# Fitting a nanobody to a Cedecea fimbrial protein

The target is a fimbrial protein from Cedecea: MMAQRKLFLLAAAMLASWAMSPVQAAAPFMNLTVKVALEEPLCVLNNNKPIEVNFADVFIEKINQGIYNQPIIYDLDCKDKNMALTLTVSGTSGFSAGTLETSRTGLAIAIQKDGQPLPVNTSVNFTLPDTPRLNAVLVKRDKARLDTGHFTATARMVVEYQ

The starting nanobody, numbered sequentially like the target, is: EVQLVESGGGLVQPGGSLRLSCAASGFDFEDYYMSWVRQAPGKGLEWVAVIVSYLNWKDYVDSVKGRFTISRDNAKKSLYLQMNSLRAEDTAVYYCARDDGGGFSRSRLNFDVRGQGTLVTVSS

Structure prediction before any mutation:
């Protein structure tokens, strides 16, 4: 009688342990780190802190549907409220011109500004108080074979006078 | 050798339509943005439209938005421009150009790789 009750308690504990298995977390993902730099401190970009962008649960076959799209959230604090500025996202070009290179061959990041492509290493104009709304979108070369796992990319955001 | 060959130009009345084509060879077409640029008589080059290779991202100069549609076929290595509701000010030589991002920035238009162009004339 008592041996069967102990067996049931052990089984319940084992079931709870299975629910906490880390196997559920092994999906491919990417960290985009955007390093902030200003040549002259007319503005403070993101309080001089890095901007972090993370993608989770990336399915390789869905990358080119454009669904892996994350906002690049940043703060821009300038002395004047009505400044004419340029924004550039600088980095190593990926497999396609205007994209950002990642640690995975054939995987790149396309940058959007206000819903439109912003090629890396090119400048765009804006005037405060309107600030660019930036997004990072994963893109894959059609012929690329990507393994699962972590990948990274880095870029530099620069804001300057026009 | 890299080649871009434009076709489909001609004479058309205001309000008419034309479809331009560009055949590309000698490079990995799918790896490049592609643009249409135009040069009106006596004027400099004007960027018209750009399309990326891997998403449905497109952009147009304001004067052609809603009238022109850029498209591409990576399997055929071909670029297209559907031009509707044509106006006299659209008269120009149209060039297909390989783009490394200049079309989206518009701050630096450097289209070193382009074809010989196709003439579009819009007149009564």
């Amino acid at each position: 009688m008592m041996a069967q009750r102990k067996l049931f308690l052990l089984a319940a504990a084992m079931l709870a342990s299975w629910a906490m298995s880390p196997v559920q977390a092994a999906a491919p993902f990417m960290n985009l780190t955007v390093k902030v730099a200003l040549e002259e401190p007319l503005c403070v970009l993101n309080n001089n802190k890095p901007i972090e962008v993370n993608f989770a649960d990336v399915f390789i076959e869905k990358i080119n549907q454009g669904i892996y799209n994350q906002p690049i959230i940043y703060d821009l604090d300038c002395k004047d409220k009505n400044m004419a500025l340029t924004l550039t996202v600088s980095g190593t070009s990926g497999f396609s011109a205007g994209t950002l290179e990642t640690s995975r061959t054939g995987l790149a990041i396309a940058i959007q500004k206000d819903g439109q492509p912003l090629p890396v290493n090119t400048s765009v104009n804006f005037t405060l108080p309107d600030t660019p709304r930036l997004n990072a979108v994963l893109v894959k070369r059609d012929k690329a074979r990507l393994d699962t796992g972590h990948f990274t990319a880095t870029a530099r955001m620069v804001v300057e006078y026009q | 050798e890299v080649q871009l060959v434009e076709s489909g130009g001609g004479l058309v009345q205001p309000g008419g339509s034309l479809r331009l084509s560009c055949a590309a060879s000698g490079f990995d077409f799918e790896d490049y943005y592609m643009s249409w640029v135009r040069q009106a008589p006596g004027k400099g080059l004007e960027w018209v439209a750009v399309i990326v290779s891997y998403l449905n991202w497109k952009d147009y100069v304001d004067s052609v938005k809603g009238r022109f549609t850029i498209s591409r076929d990576n399997a055929k290595k071909s670029l297209y421009l559907q031009m509707n509701s044509l106006r006299a000010e659209d008269t120009a030589v149209y060039y297909c150009a390989r783009d490394d991002g200049g079309g989206f920035s518009r701050s630096r238009l450097n289209f070193d790789v382009r074809g010989q162009g196709t003439l579009v004339t819009v007149s009564s």

All structures and effects described here come from computational assessment of the interface, with none measured by experiment.

## The CDR loops around target Ala97 and Pro117

What happens when the binder receives p.Leu55Asp in CDR2 together with p.Asp100Ala in CDR3? By the model, this mutant is less likely to bind, so the starting design remains the template, the best design so far. In that template, binder Leu55 rests against target Val139, while binder Asp100 only grazes target Ala97 and Gly98. The mutant cannot be placed reliably, so its contacts are unknown. A charge beside a hydrophobic valine is a plausible cost, but the two substitutions are not tested separately.

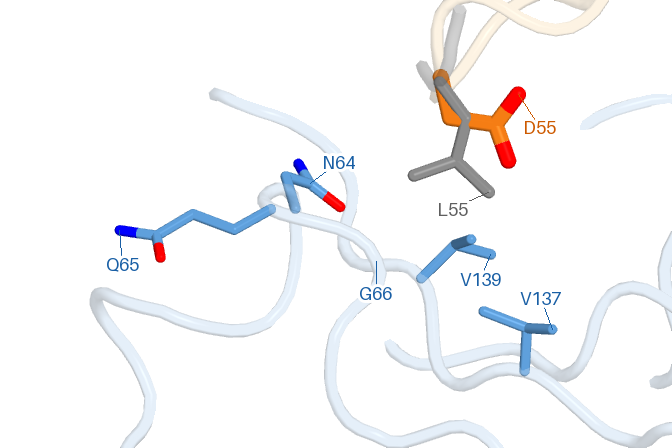
The p.Leu55Asp substitution, laid onto the template's pose near target Asn64, Val137 and Val139, with the old side chain gray, the new one orange and target residues blue. Here and below, any dashes link polar atoms that lie close in one sampled model; some don't hold up in repeat predictions, and the text doesn't count them.

How does p.Tyr33Trp in CDR1 fare? The model finds this mutant more likely to bind, and it becomes the template. Both side chains hydrogen-bond to the backbone of target Ala97, but tyrosine lies against target Ala97 and Pro119, whereas tryptophan spans Pro117 and Pro119. Binder Leu55 also gains contact with target Val137. Aromatic faces pair well with proline rings, so the broader indole probably suits this loop better.

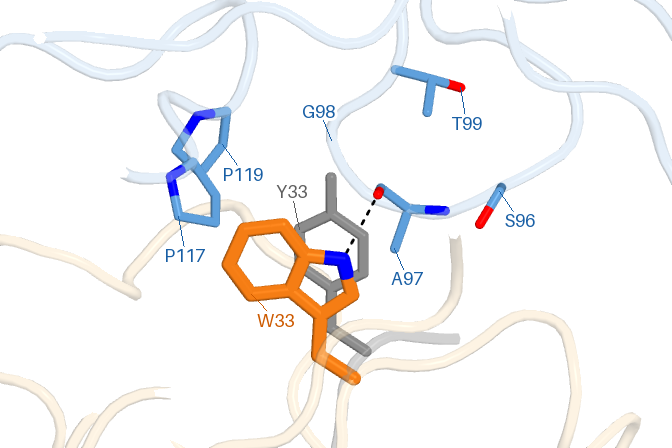
The p.Tyr33Trp substitution beside target Ala97, Pro117 and Pro119.

What does a smaller ring in CDR2, p.Trp57Phe, do? The predicted chance of binding is about the same, and the template stays. Binder Trp57 touches target Gln112, Pro117 and Val137; phenylalanine keeps Pro117 and trades the others for Gln116. Binder Phe104 also loses contact with target Pro119. The tryptophan's wider reach appears dispensable.

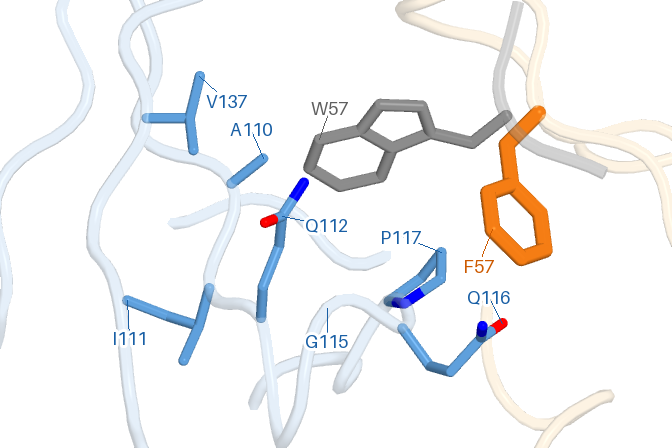
The p.Trp57Phe substitution among target Gln112, Gln116, Pro117 and Val137.

And if an acid in CDR1 is lengthened, with p.Asp31Glu? The model sees little difference, so aspartate is retained. Binder Asp31 forms a salt bridge with target Arg141 and a backbone-to-backbone hydrogen bond with target Ala97. Glutamate keeps the backbone bond but leaves the salt bridge to lie against target Phe95, and binder Phe104 loses target Pro119. The new packing may offset these losses.

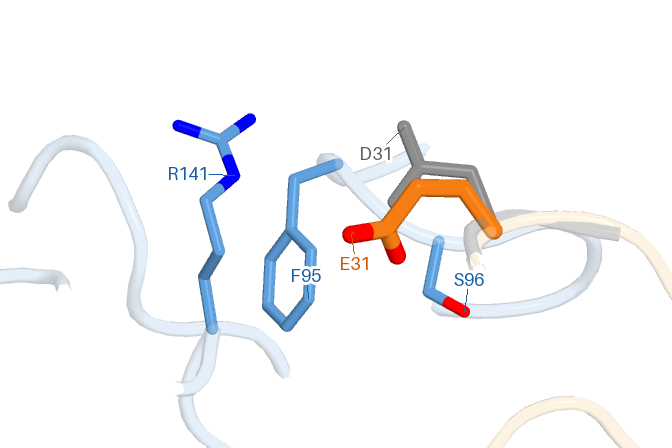
The p.Asp31Glu substitution near target Phe95, Ser96 and Arg141.

Does it matter if CDR3 exchanges a charge for a hydrocarbon, as in p.Asp100Leu? This mutant is computed to be about as likely to bind as the template, which is kept. Binder Asp100 merely brushes target Ala97 and Gly98, and leucine finds no lasting partner, so there seems to be little contact to lose.

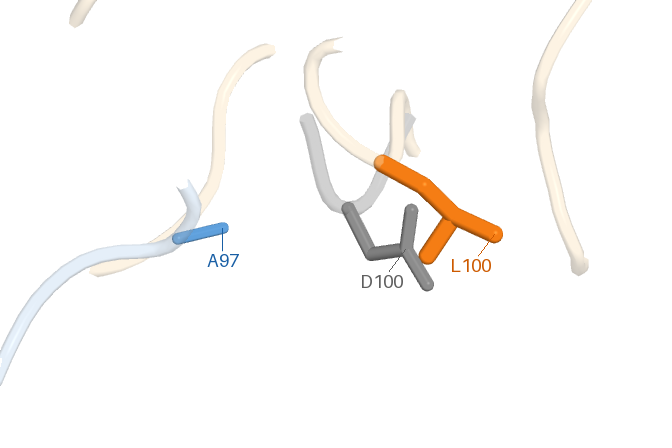
The p.Asp100Leu substitution with target Ala97.

What follows from p.Ser53Arg in CDR2? Binding becomes far less likely in the model, and the substitution is dropped. Binder Ser53 hydrogen-bonds to target Ser96, whereas the mutant has no dependable bound arrangement. A long, charged arginine probably cannot fit where the small hydroxyl makes its bond.

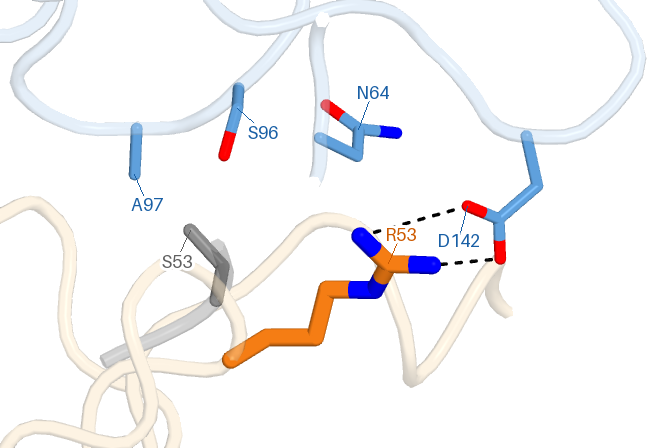
The p.Ser53Arg substitution near target Asn64, Ser96, Ala97 and Asp142.

How does a phenol ring compare with an indole, in p.Trp57Tyr? The prediction hardly moves, leaving the template as it is. Of the tryptophan's target partners, Gln112, Pro117 and Val137, tyrosine retains only Pro117, and binder Phe104 again loses target Pro119. All three aromatic residues touch Pro117, which suggests that it is the main partner of this CDR2 position.

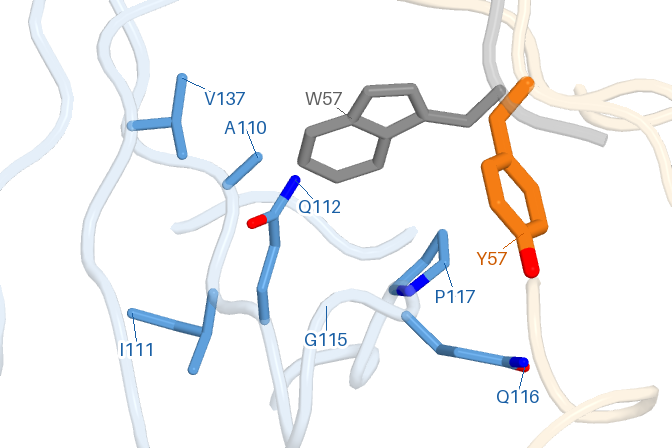
The p.Trp57Tyr substitution among target Gln112, Pro117 and Val137.

What about two glutamates, p.Tyr54Glu in CDR2 and p.Asp100Glu in CDR3? The model judges this mutant much less likely to bind, and neither is kept. Binder Tyr54 nestles against target Thr99, Ala110 and Val139, while binder Asp100 scarcely reaches target Ala97 and Gly98. No trustworthy placement emerges for the mutant. Since position 100 tolerates leucine, suspicion falls on replacing a ring with a charge on a largely nonpolar patch, though the pair cannot establish this.

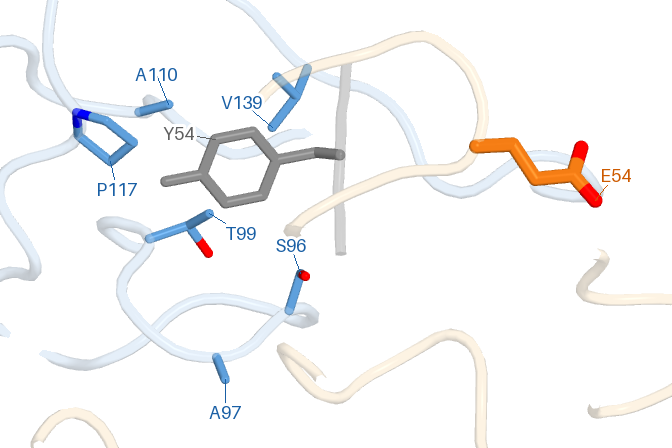
The p.Tyr54Glu substitution, laid onto the template's pose near target Thr99, Ala110 and Val139.

## The target's Arg141 loop and the Pro117 side

Suppose CDR1 takes on an aromatic ring through p.Asp28Phe: what changes? The modelled likelihood of binding stays roughly level, and the template stands. Binder Asp28 makes only glancing contact with target Arg141 here, and phenylalanine settles on nothing. A hydrophobic ring presumably offers little without a surface to cover.

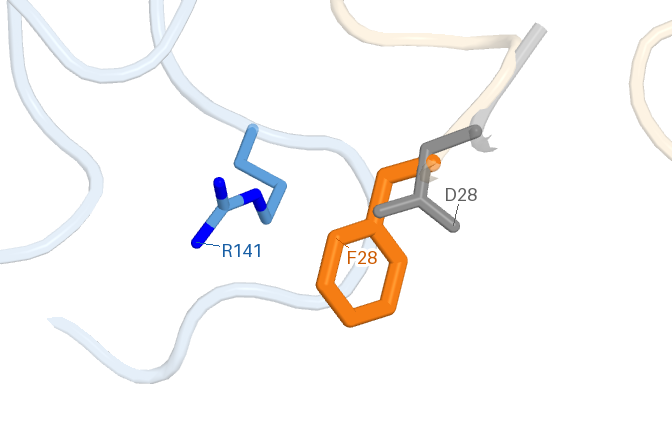
The p.Asp28Phe substitution with target Arg141.

What does a positive charge in CDR3, p.Ser105Arg, bring? Predicted binding is about as likely as before, so it is not carried forward. Binder Ser105 skims target Ser123, while arginine holds no consistent contact. Binder Trp57 loses target Gln112 and binder Phe104 loses target Pro119, apparently at little cost.

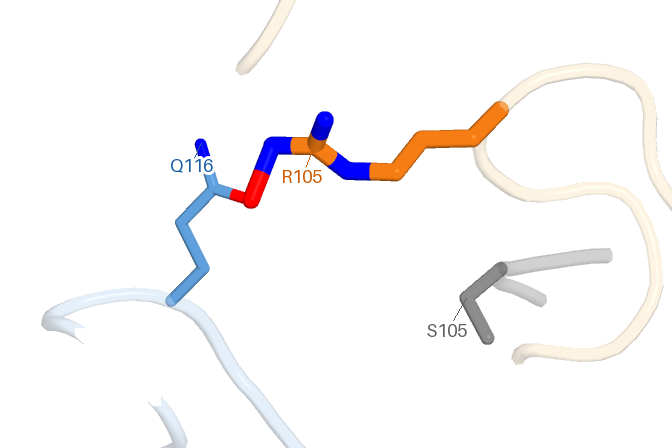
The p.Ser105Arg substitution near target Gln116, with the old binder laid onto the new pose.

How do two branched side chains, p.Asp31Val in CDR1 and p.Trp57Ile in CDR2, perform together? They make binding more likely, by the model, and both enter the template. Binder Val31 gives up the salt bridge to target Arg141, leans on target Phe95 and preserves the backbone bond to target Ala97. Binder Ile57 keeps target Pro117 while releasing Gln112 and Val137. Elsewhere, binder Glu30 gains a hydrogen bond to the backbone of target Asp142, and binder Phe104 loses target Pro119.

Compact hydrophobic residues may suit these two target rings, but binder Glu31 and Tyr57 make similar contacts without a benefit, so those contacts alone do not explain the gain. The new hydrogen bond may contribute, and neither substitution can be credited individually.

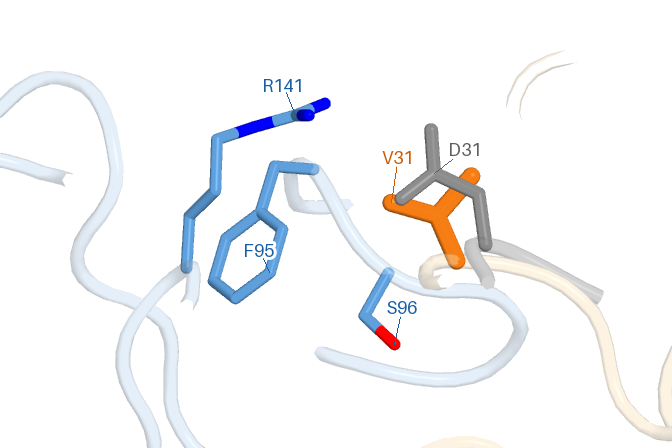
The p.Asp31Val substitution near target Phe95, Ser96 and Arg141.

What is the effect of shortening an acid in CDR1, with p.Glu30Asp? The mutant is predicted to be far less likely to bind, so glutamate stays. Binder Glu30 lies against target Asp142 and hydrogen-bonds to its backbone, despite their like charges. With aspartate, the model cannot settle on a pose. One inference is that the shorter side chain misses the bond while still suffering the repulsion.

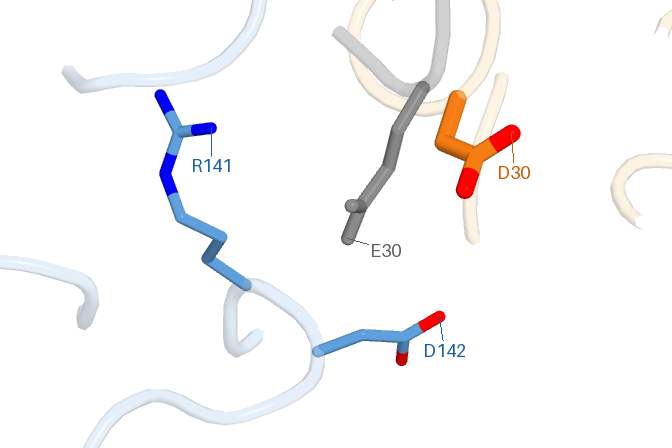
The p.Glu30Asp substitution beside target Arg141 and Asp142.

## The target strands at Val124 and Val137

What happens when a proline enters CDR3, through p.Ser105Pro? The computed likelihood of binding rises, and this mutant takes over as the template. Binder Ser105 has no stable target contact at this stage, and proline only brushes target Val124. The larger changes lie elsewhere: binder Arg106 gains a hydrogen bond to target Asn125, binder Phe104 regains target Pro119 while leaving Gln116, and binder Trp33 adds packing against target Ala97. Proline restricts the backbone, so it may hold the loop in a shape that presents its neighbours well.

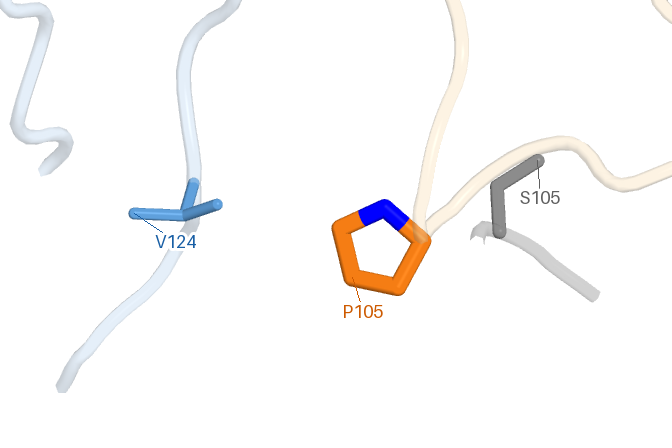
The p.Ser105Pro substitution with target Val124.

How does CDR2 respond to the bulkier p.Leu55Phe? The model rates binding about equally likely, and leucine remains. Binder Leu55 already covers target Asn64, Val137 and Val139, and phenylalanine adds Gly66. Binder Arg106 gains a hydrogen bond to the backbone of target Ser123, while binder Glu30 loses its packing against target Asp142. The patch seems to accept either hydrophobic side chain.

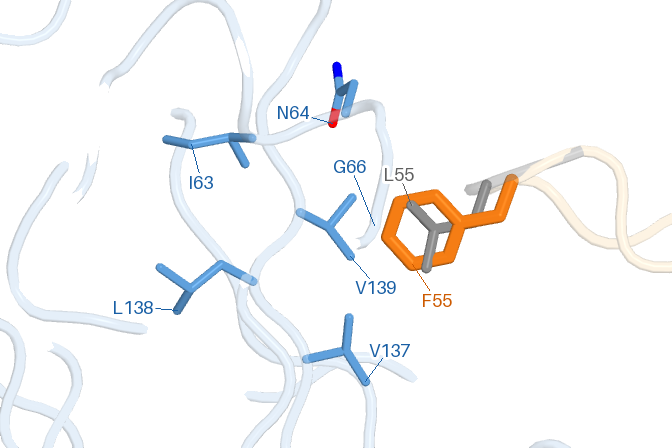
The p.Leu55Phe substitution among target Asn64, Gly66, Val137 and Val139.

What if the proline moves within CDR3, through p.Asp100Pro and p.Pro105Ser? This mutant is less likely to bind according to the model, and the template is unchanged. Binder Pro100 grazes target Ala97, where aspartate also reaches Gly98, and binder Ser105 loses the light touch on target Val124. Binder Trp33 no longer packs against target Ala97, binder Phe104 leaves target Pro119, and binder Arg106 loses a hydrogen bond to target Ser123. This largely mirrors the effect of introducing Pro105, so its removal is the likelier cause, although Pro100 may share the blame.

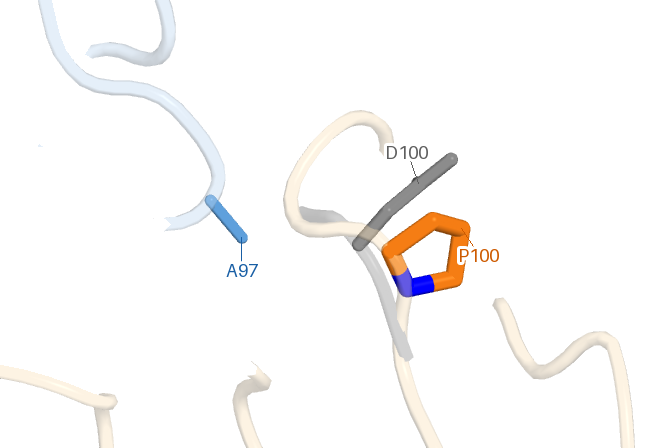
The p.Asp100Pro substitution with target Ala97.

## The interface as a whole

The best design overall carries p.Asp31Val, p.Tyr33Trp, p.Trp57Ile and p.Ser105Pro: EVQLVESGGGLVQPGGSLRLSCAASGFDFEVYWMSWVRQAPGKGLEWVAVIVSYLNIKDYVDSVKGRFTISRDNAKKSLYLQMNSLRAEDTAVYYCARDDGGGFPRSRLNFDVRGQGTLVTVSS

By the model, it is far more likely to bind than the starting design, and its interface is predicted with confidence.

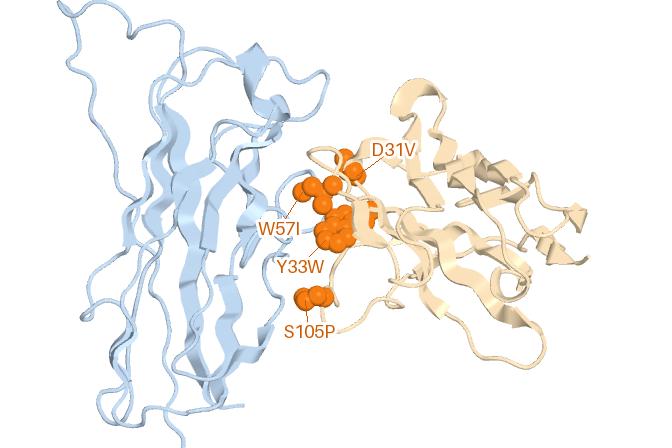
The whole final complex, with the target pale blue, the binder pale orange and side chains that differ from the start as orange spheres.

The predictions favor a binder that covers the target's nonpolar patches. Binder Trp33, Ile57 and Phe104 gather around target Pro117 and Pro119, while aromatic binder Tyr54 and a leucine or phenylalanine at 55 cover the surface around target Val139. Binder Val31 meets target Phe95, though its benefit is seen only together with Ile57.

Polar contacts appear to need the appropriate reach: small binder Ser53 for target Ser96, and full-length binder Glu30 for the backbone of target Asp142. Proline is favored at binder position 105, beside Arg106 and its bonds to target Ser123 and Asn125. Binder positions 28 and 100 each tolerate a hydrophobic replacement in an earlier template, although Asp28 forms a salt bridge with target Arg141 in the final design.

The predictions argue against arginine at binder position 53, shortening Glu30 and moving the proline from 105 to 100. Less certainly, since the evidence comes from paired substitutions, they also favor keeping acidic side chains out of binder positions 54 and 55.